Sequence variants of an antibody Fv against a Bacillales LuxR family regulator

The target was a LuxR family transcriptional regulator from Bacillales, or possibly one domain of it: MAIKQLSNRERDVAVLVAKGKKDVEIARILFISRRRVGELIFNIKEKWEITSRVEIGIGVYYFGWLQFQDDQDAWTPPFYTTGHLQEVQI

The starting antibody Fv had these VH and VL sequences: VH: QVQLVQSGAEVKKPGASVKVSCKASGYTITDHDINWMRQAPGQGLEWMGWIIRIFGKSTYADKFQGRVTFTLDTSISTAYMELSRLRSDDTAVYYCARLPRGRIRRNSFDIWGQGTLVTVSS VL: DVVMTQSPLSLPVTLGQPASISCRSSQSLEDLFGRTYLHWYLQKPGQSPQLLIYEVSNRDSGVPDRFSGSGSGTDFTLKISRVEAEDVGVYYCMQYYDILFTFGQGTKLEIK

Computed backbone of the complex, before any changes:
């Protein structure tokens, strides 16, 4: 049985799971419903043929999508860093 | 010295199988991964796939799905690639290469085997 | 799947002159931290491929500084500032994205 690649959104969710984010936090960060987060997590587990959320985090680090030396707070999803809030000066 | 030494050239008939070995030395084979490539005469490099050891599963380039199997024997530091139902267009040099798991050169192929010519002819 | 397109496929160069090889991907290869797993290999005549440049611009150990890599997003370039006879061979770009690897078609560099 072959492991399958993730969609771009599934990859975003996988990285956030590896950063220790809960489903409600992922939903808020990506501006999607909690139900959609659950669907994406289910798809990741199916594609990687794994059963646990912990294994998602392990896979992300194994593939090098996130590395222990990375600044864990440096990454921001495109939606958070784009949009009208970036146009408002402090 | 870190090196990968592959088995010798093989001549096969269509419909047969071939198993190429790749012996690692100078490092512990389970510290890094092994990927497989091939190169038909006069053609470019083609990635075939690898064992994703953390999940105990392999992934393959689509064209090899169902015909290729990768195995690892850690007791003799040797990776294997087996290609079945050989066709004449499987004639190629087959390479193994190391995929580092550390920080440096990560996700590149830093060490290559010498190649194994497999000729498929009737 | 990611498709890698190299140009030119054949590159005759006069000794001592510069050479430039382009590699274009069908989608961005940049990860969330700005890393891009785009690598260059040289296969000299009769030899196995060897790693030349990893992660766009890092020369592998022992690679002369006349080799340089650059690029981002979908467009990448390998440059040789002054071509020498030992540089003859086929140059491949390769990408890693997700769990898959893809080579470009190769660029055959020859001395004319």
């Amino acid at each position: 049985m072959a492991i399958k690649q993730l969609s771009n959104r599934e990859r975003d969710v996988a990285v956030l799971v590896a950063k220790g984010k809960k489903d409600v936090e992922i939903a808020r960060i990506l501006f999607i419903s909690r139900r959609r987060v659950g669907e994406l997590i289910f798809n990741i587990k199916e594609k990687w043929e794994i059963t646990s959320r912990v294994e998602i985090g392990i896979g992300v680090y194994y593939f090098g999508w996130l590395q222990f030396q990375d600044d864990q707070d440096a990454w921001t999803p495109p939606f958070y860093t784009t949009g009208h809030l970036q146009e408002v000066q402090i | 010295q870190v090196q990968l030494v592959q088995s010798g050239a093989e001549v096969k008939k269509p419909g047969a199988s071939v198993k190429v070995s790749c012996k690692a030395s100078g490092y512990t084979i389970t510290d890094h991964d092994i990927n497989w490539m091939r190169q038909a005469p006069g053609q470019g490099l083609e990635w075939m796939g690898w064992i994703i050891r953390i999940f105990g599963k392999s992934t393959y380039a689509d064209k090899f799905q169902g015909r290729v199997t990768f195995t690892l024997d850690t007791s003799i530091s040797t990776a294997y690639m087996e290609l079945s139902r050989l066709r004449s267009d499987d004639t190629a040099v087959y390479y193994c290469a190391r995929l580092p798991r550390g920080r440096i050169r990560r996700n590149s192929f830093d060490i290559w085997g010498q190649g194994t010519l497999v000729t498929v002819s009737s | 799947d990611v498709v890698m397109t190299q140009s030119p496929l054949s590159l005759p160069v006069t000794l001592g002159q510069p050479a430039s090889i382009s590699c274009r991907s069908s989608q961005s290869l940049e990860d969330l931290f700005g890393r891009t797993y785009l690598h260059w290999y040289l296969q000299k005549p009769g030899q196995s491929p060897q790693l030349l440049i990893y992660e766009v611009s890092n020369r592998d150990s022992g690679v002369p500084d006349r080799f340089s890599g650059s690029g981002s997003g979908t467009d990448f370039t390998l440059k040789i500032s002054r071509v020498e006879a030992e540089d003859v061979g086929v140059y491949y770009c390769m990408q890693y994205y997700d769990i898959l690897f893809t080579f470009g078609q190769g660029t055959k560099l020859e001395i004319k």

The site combined the target's N-terminal loop with a helical patch around Tyr62 and Phe63 and the loop that follows it. CDR-H2 covered the hydrophobic surface formed by Ile3, Trp48, Ile58, Tyr62 and Phe63. CDR-H3 met Tyr61 and Tyr62, while CDR-L3 lay against Gln5, Arg11 and Trp65.

All structures and outcomes here were computed, and none was measured. Antibody residues carry a VH or VL prefix and are numbered sequentially along each chain; residues without a prefix belong to the target. Each mutant was built on and compared with the template, meaning the best design up to that point.

The VH I54M mutant was predicted to engage the target about as strongly as the template did. In this CDR-H2 position, methionine rested against Ile58 and Tyr62 just as isoleucine had, and VH Lys57 gained a contact with Met1. One hydrophobic side chain apparently stood in for another, and the template was retained.

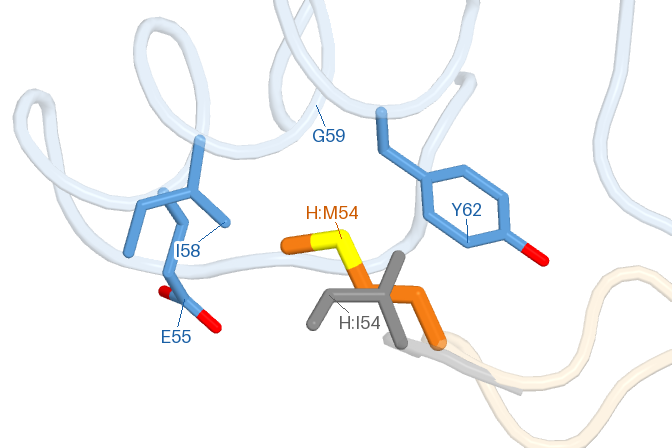
VH I54M near Ile58 and Tyr62, with the old side chain in gray, the new one in orange and target residues in blue. These views use one predicted model apiece and draw its polar contacts as dashes; the text counts only contacts that most of the models share.

In the model, VH D33I seemed to hurt binding. The CDR-H1 aspartate had hydrogen-bonded to Tyr62, whereas isoleucine could only lean against it. Other losses included the contact of VH Trp50 with Tyr62 and the bond from VH Thr59 to the Ile3 backbone. A polar partner probably suited Tyr62 better here, and aspartate stayed.

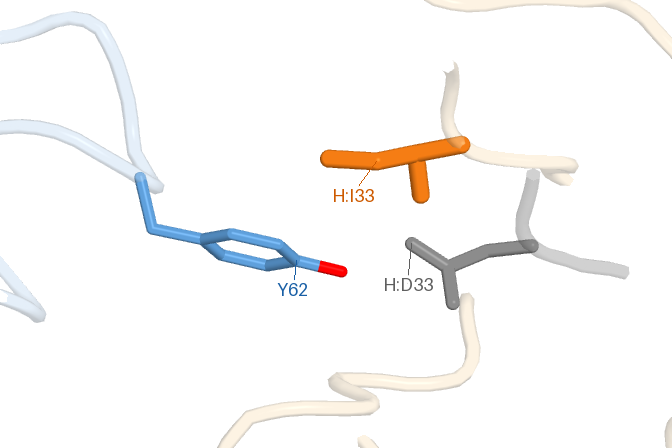
VH D33I beside Tyr62.

Predicted affinity following VH K57I turned out lower. The CDR-H2 lysine had lain along Ile3 and formed a salt bridge with Glu49, which an uncharged side chain cannot do. That loss was a plausible cause, but the mutant could not be placed reliably, so its contacts remained unknown. Lysine was kept.

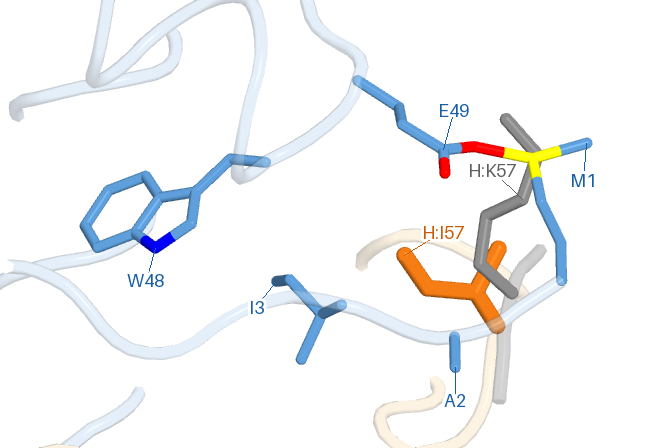
VH K57I with Met1, Ile3, Trp48 and Glu49.

On evaluation, VH F55S was predicted to bind more weakly than the template and was set aside. The CDR-H2 phenylalanine had nestled among Ile3, Trp48, Ile50, Gly59 and Phe63. Serine was probably too small and polar for this hydrophobic hollow, although the modelled complex was too uncertain to show what it did there.

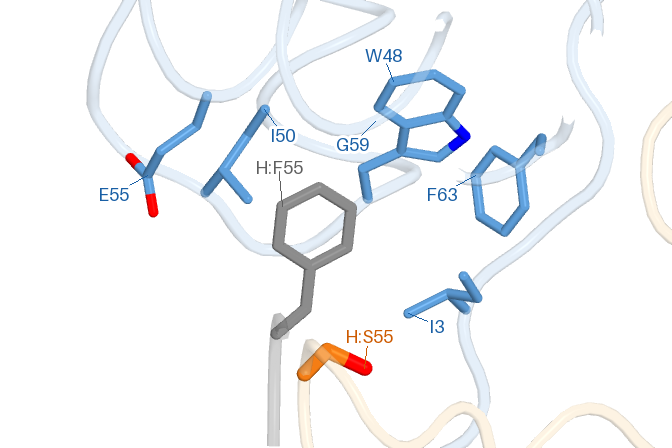
VH F55S among Ile3, Trp48, Ile50 and Phe63.

For VH F55M, binding was expected to be on par with the template's. Methionine held on to Trp48 and Phe63 while giving up the ring's other contacts, and VL Arg35 gained a hydrogen bond to the Trp65 backbone. A long, flexible hydrophobic chain seemed an adequate substitute, but the template did not change.

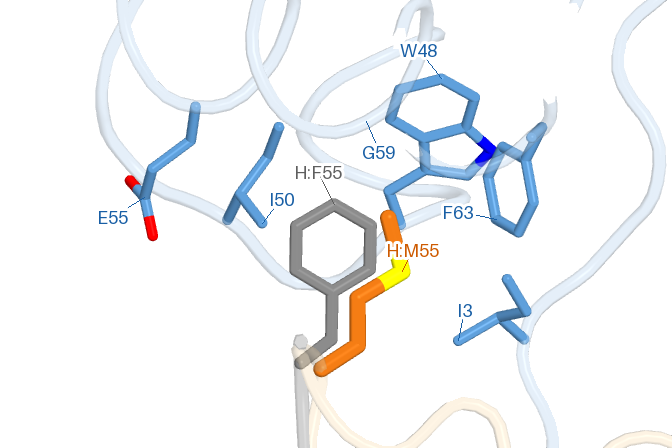
VH F55M among Ile3, Trp48, Ile50 and Phe63.

When VL Y97H was introduced, modelled binding stayed about the same. Like tyrosine, histidine at this CDR-L3 position lay against Arg11. It also hydrogen-bonded to that residue, and VL Asp98 formed a salt bridge with it. New polar contacts must repay the cost of displacing water, which may be why these brought no clear gain. Tyrosine remained.

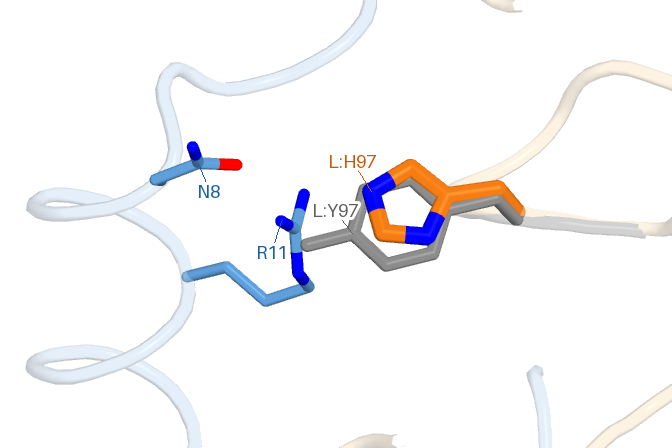
VL Y97H near Asn8 and Arg11, with the old binder laid onto the new pose.

The VH F55L mutant engaged the target less strongly in the prediction than the template did, and was dropped. Leucine retained only Ile3 among the phenylalanine's partners. Since the tolerated methionine had still reached Trp48 and Phe63, reaching those aromatic residues appeared to matter more than hydrophobicity alone.

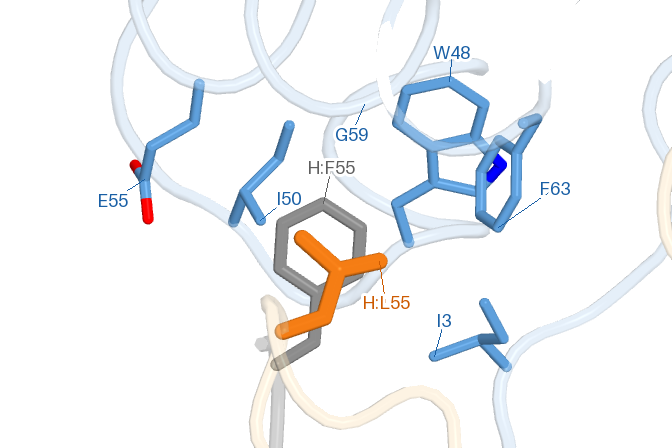
VH F55L among Ile3, Trp48, Ile50 and Phe63.

VL R35Y appeared to weaken predicted binding. The CDR-L1 arginine had only grazed the loop from Gly64 to Gln67. Tyrosine settled against Gln67, and VL Tyr96 gained a hydrogen bond and packing with Trp65. These added contacts did not explain the decline, and arginine was retained.

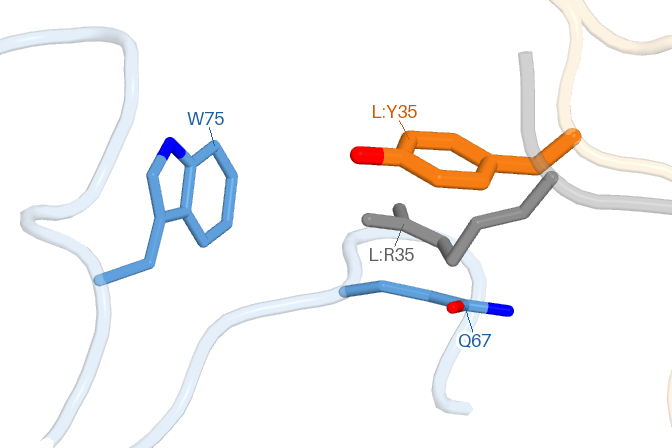
VL R35Y near Gln67 and Trp75, with the old binder laid onto the new pose.

Computed affinity after VL D98N came out higher, and this mutant became the template. Asparagine preserved the CDR-L3 aspartate's contacts with Gln5 and Trp65 and its hydrogen bond to the Leu6 backbone, while its own backbone now bonded to Trp65. Elsewhere, VL Leu32 reached Leu30 and VL Phe33 left Leu66. A neutral amide is cheaper to bury than a carboxylate of similar shape, which may have helped alongside the new bond.

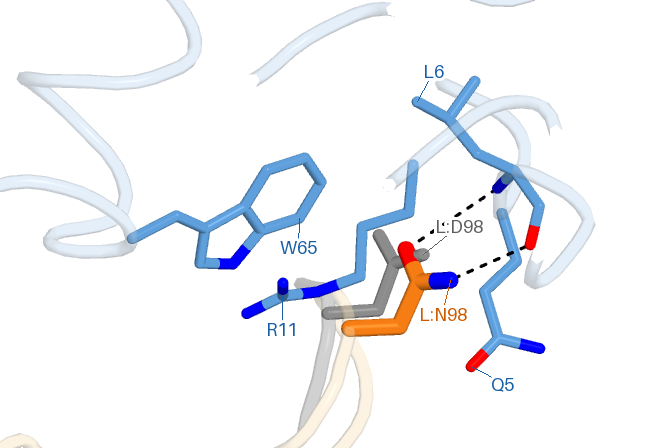
VL D98N with Gln5, Leu6, Arg11 and Trp65.

Evaluated next, VH I54L bound more strongly than the template in the model and was carried forward with VL D98N. Leucine touched Ile58 and Tyr62, as isoleucine had, while VH Phe55 lost contact with Ile50 and VL Ile99 with Ile3. A subtle difference in fit was possible, but the contacts did not account for the gain.

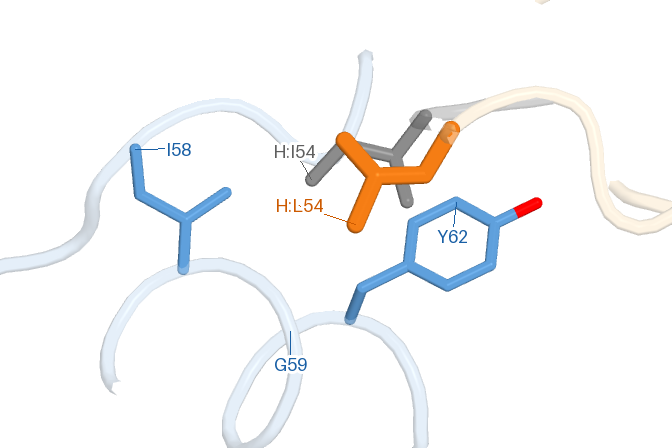
VH I54L beside Ile58, Gly59 and Tyr62.

For VH R101K, expected binding matched the template's. Lysine kept the CDR-H3 arginine's contact with Tyr62 and added a hydrogen bond to its backbone. VH Phe55 regained Ile50, but VL Arg35 lost a bond that it made to the Gly64 backbone in this template. The changes may have offset each other, and the mutation was not adopted.

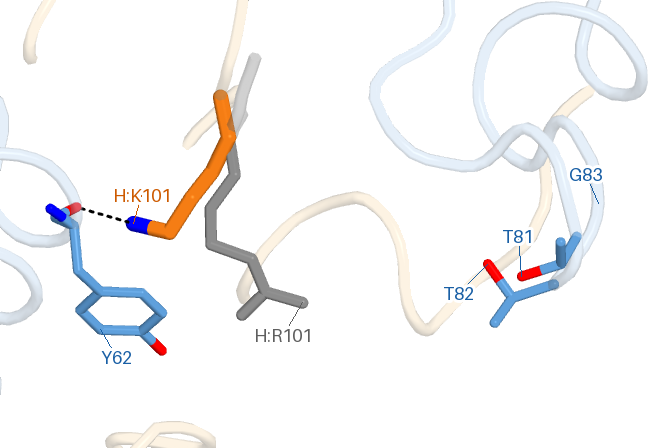
VH R101K with Tyr62, Thr81, Thr82 and Gly83.

When VL R35Q was introduced, predicted binding weakened. Glutamine preserved the hydrogen bond to the Gly64 backbone but no longer touched Gln67, and VH Arg105 lost a bond to the Tyr62 backbone. As tyrosine had also fared worse, arginine's length or charge seemed useful here, and it was kept.

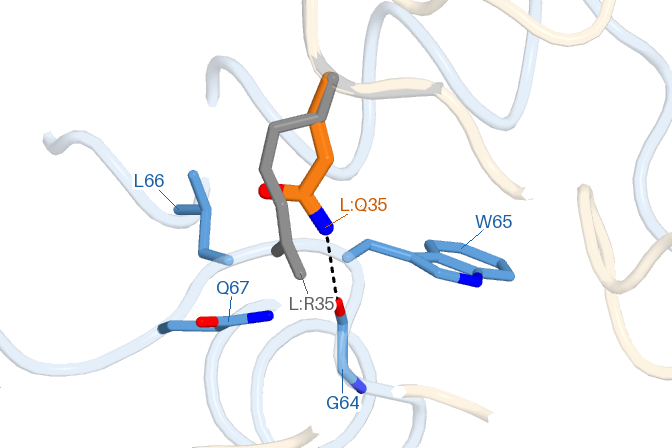
VL R35Q beside Gly64, Trp65, Leu66 and Gln67.

The VL Y97W mutant was computed to engage the target about as strongly as the template did. Tryptophan lay against Arg11, kept the position's backbone hydrogen bond to it and added a bond to Asn8. Together with histidine, this suggested tolerance for aromatic rings of different sizes. The template was left as it was.

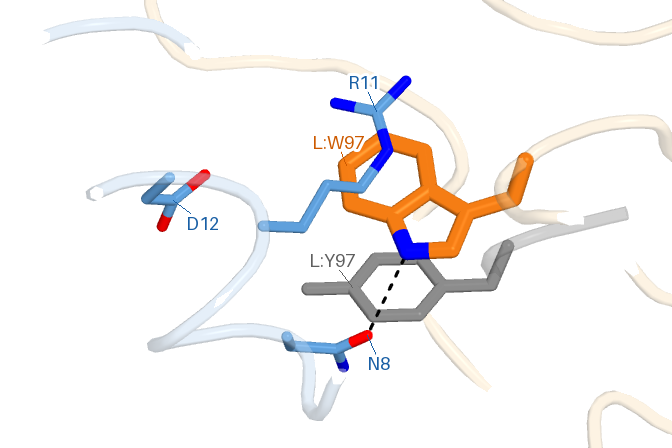
VL Y97W near Asn8, Arg11 and Asp12.

In the model, VL L100H seemed to help binding, and it joined the template. The CDR-L3 leucine had simply touched Gln5, whereas histidine both touched it and hydrogen-bonded to it. VL Asp1 also bonded to Gln5, VH Phe55 recovered Ile50 and VH Lys57 settled against Glu49, although CDR-H3 lost contacts with Gly64 and Phe68. Giving the Gln5 amide polar partners was a likely source of the benefit.

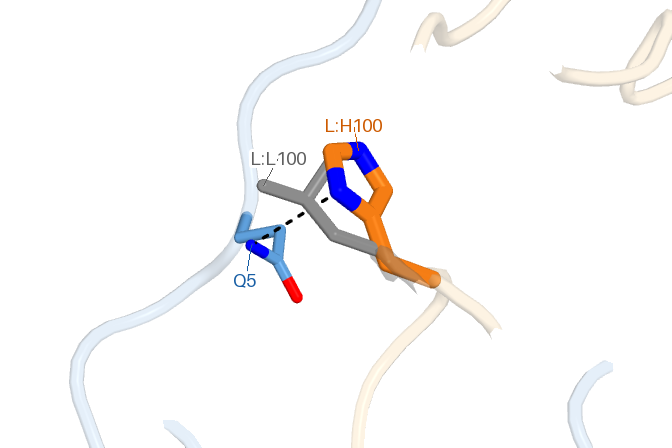
VL L100H beside Gln5.

Predicted affinity following VH R101M was essentially unchanged. Methionine stayed against Tyr62 without the hydrogen bond that arginine now made to its backbone. The VH Leu54 backbone gained a bond to Tyr62, while VH Trp50 lost touch with it. Packing by a long side chain thus appeared more important here than charge. Arginine stayed in the template.

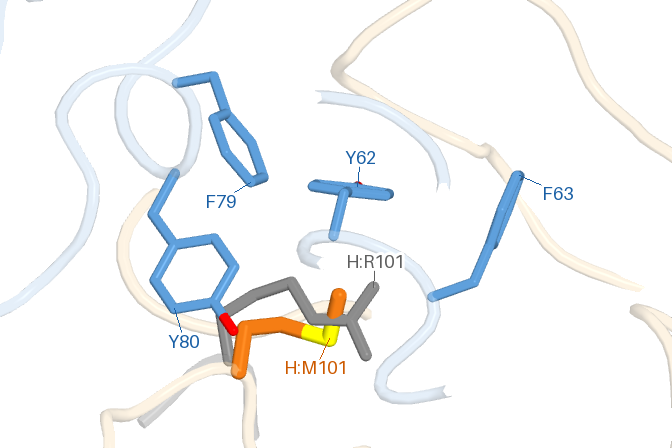
VH R101M with Tyr62, Phe63, Phe79 and Tyr80.

On evaluation, VH R53Y was predicted to bind about as well as the template and was not taken up. Both residues at this CDR-H2 position bonded to Tyr62 through their backbone, which probably explained the indifference to the side chain. Extra hydrogen bonds to Tyr62 from VH Leu54 and VH Arg101 brought no evident advantage.

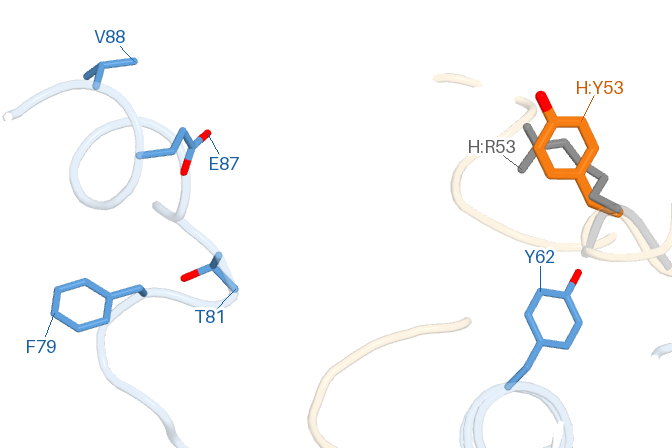
VH R53Y with Tyr62, Phe79, Thr81 and Glu87.

For VL Y97R, binding was expected to be far weaker than the template's, and the mutation was rejected. Arginine kept the packing and backbone bond with Arg11 but brought its own positive charge close to that residue. The backbone bond to Trp65 disappeared, as did the packing of VL Arg35 against Gln67. Repulsion probably outweighed a new salt bridge with Asp12, given that histidine and tryptophan had been tolerated.

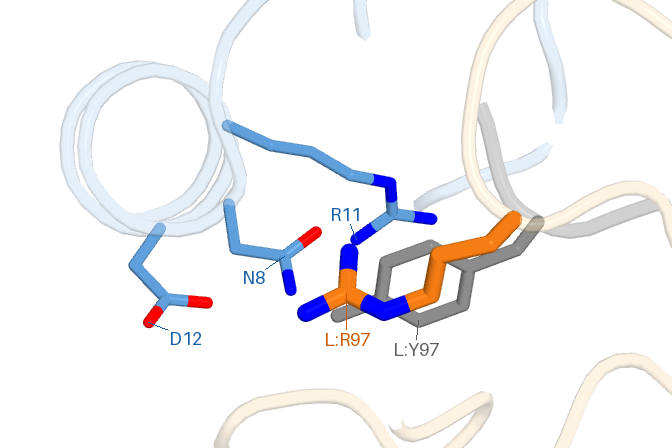
VL Y97R near Asn8, Arg11 and Asp12.

When VH L54V was introduced, computed binding stayed about the same, so leucine remained. The shorter valine kept Tyr62 but lost Ile58, while VH Phe55 gained contact with Gly59 and VL Asn98 with Trp65, perhaps in compensation. Because valine branches at the same carbon as isoleucine, branching alone could not explain leucine's earlier advantage.

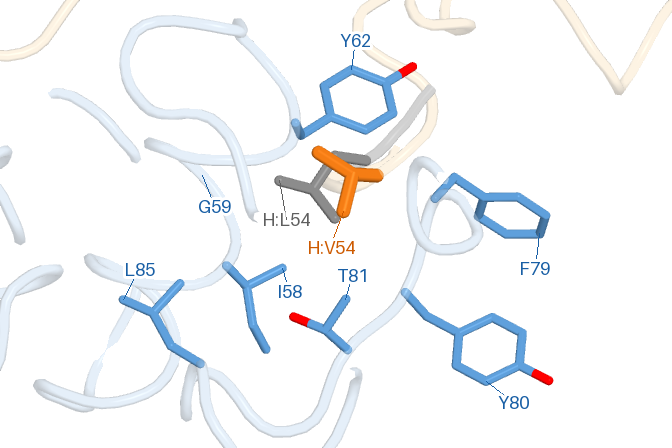
VH L54V with Ile58, Gly59, Tyr62 and Phe79.

The best design overall carried VH I54L and VL D98N/L100H, and was predicted to bind far better than the starting Fv, with a confidently modelled interface. Its sequences were: VH: QVQLVQSGAEVKKPGASVKVSCKASGYTITDHDINWMRQAPGQGLEWMGWIIRLFGKSTYADKFQGRVTFTLDTSISTAYMELSRLRSDDTAVYYCARLPRGRIRRNSFDIWGQGTLVTVSS VL: DVVMTQSPLSLPVTLGQPASISCRSSQSLEDLFGRTYLHWYLQKPGQSPQLLIYEVSNRDSGVPDRFSGSGSGTDFTLKISRVEAEDVGVYYCMQYYNIHFTFGQGTKLEIK

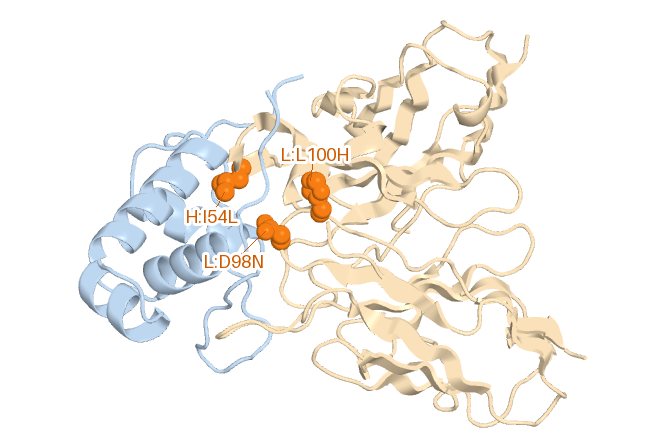
The whole final complex, with the target in pale blue, the binder in pale orange and the side chains that differ from the start as orange spheres.

On the VH side, the predictions favored hydrophobic cover for the patch around Tyr62 and Phe63, supported by polar contacts. VH position 55 needed a side chain able to reach Trp48 and Phe63, such as phenylalanine or methionine. VH position 54 accepted several nonpolar residues, with leucine ahead of isoleucine and valine level with leucine in a later template. VH Asp33 was preferred as a hydrogen-bond partner for Tyr62, and VH Lys57 as a countercharge for Glu49. VH positions 53 and 101 tolerated the substitutions tried.

On the VL side, the predictions favored a neutral amide at position 98 beside Leu6 and Trp65, a hydrogen-bonding histidine at 100 facing Gln5, an aromatic ring at 97 against Arg11, and arginine at 35 near Gln67. They disfavored isoleucine in place of the charged residues at VH 33 and 57, serine or leucine at VH 55, tyrosine or glutamine at VL 35 and, most of all, a positively charged arginine at VL 97 next to the target's Arg11.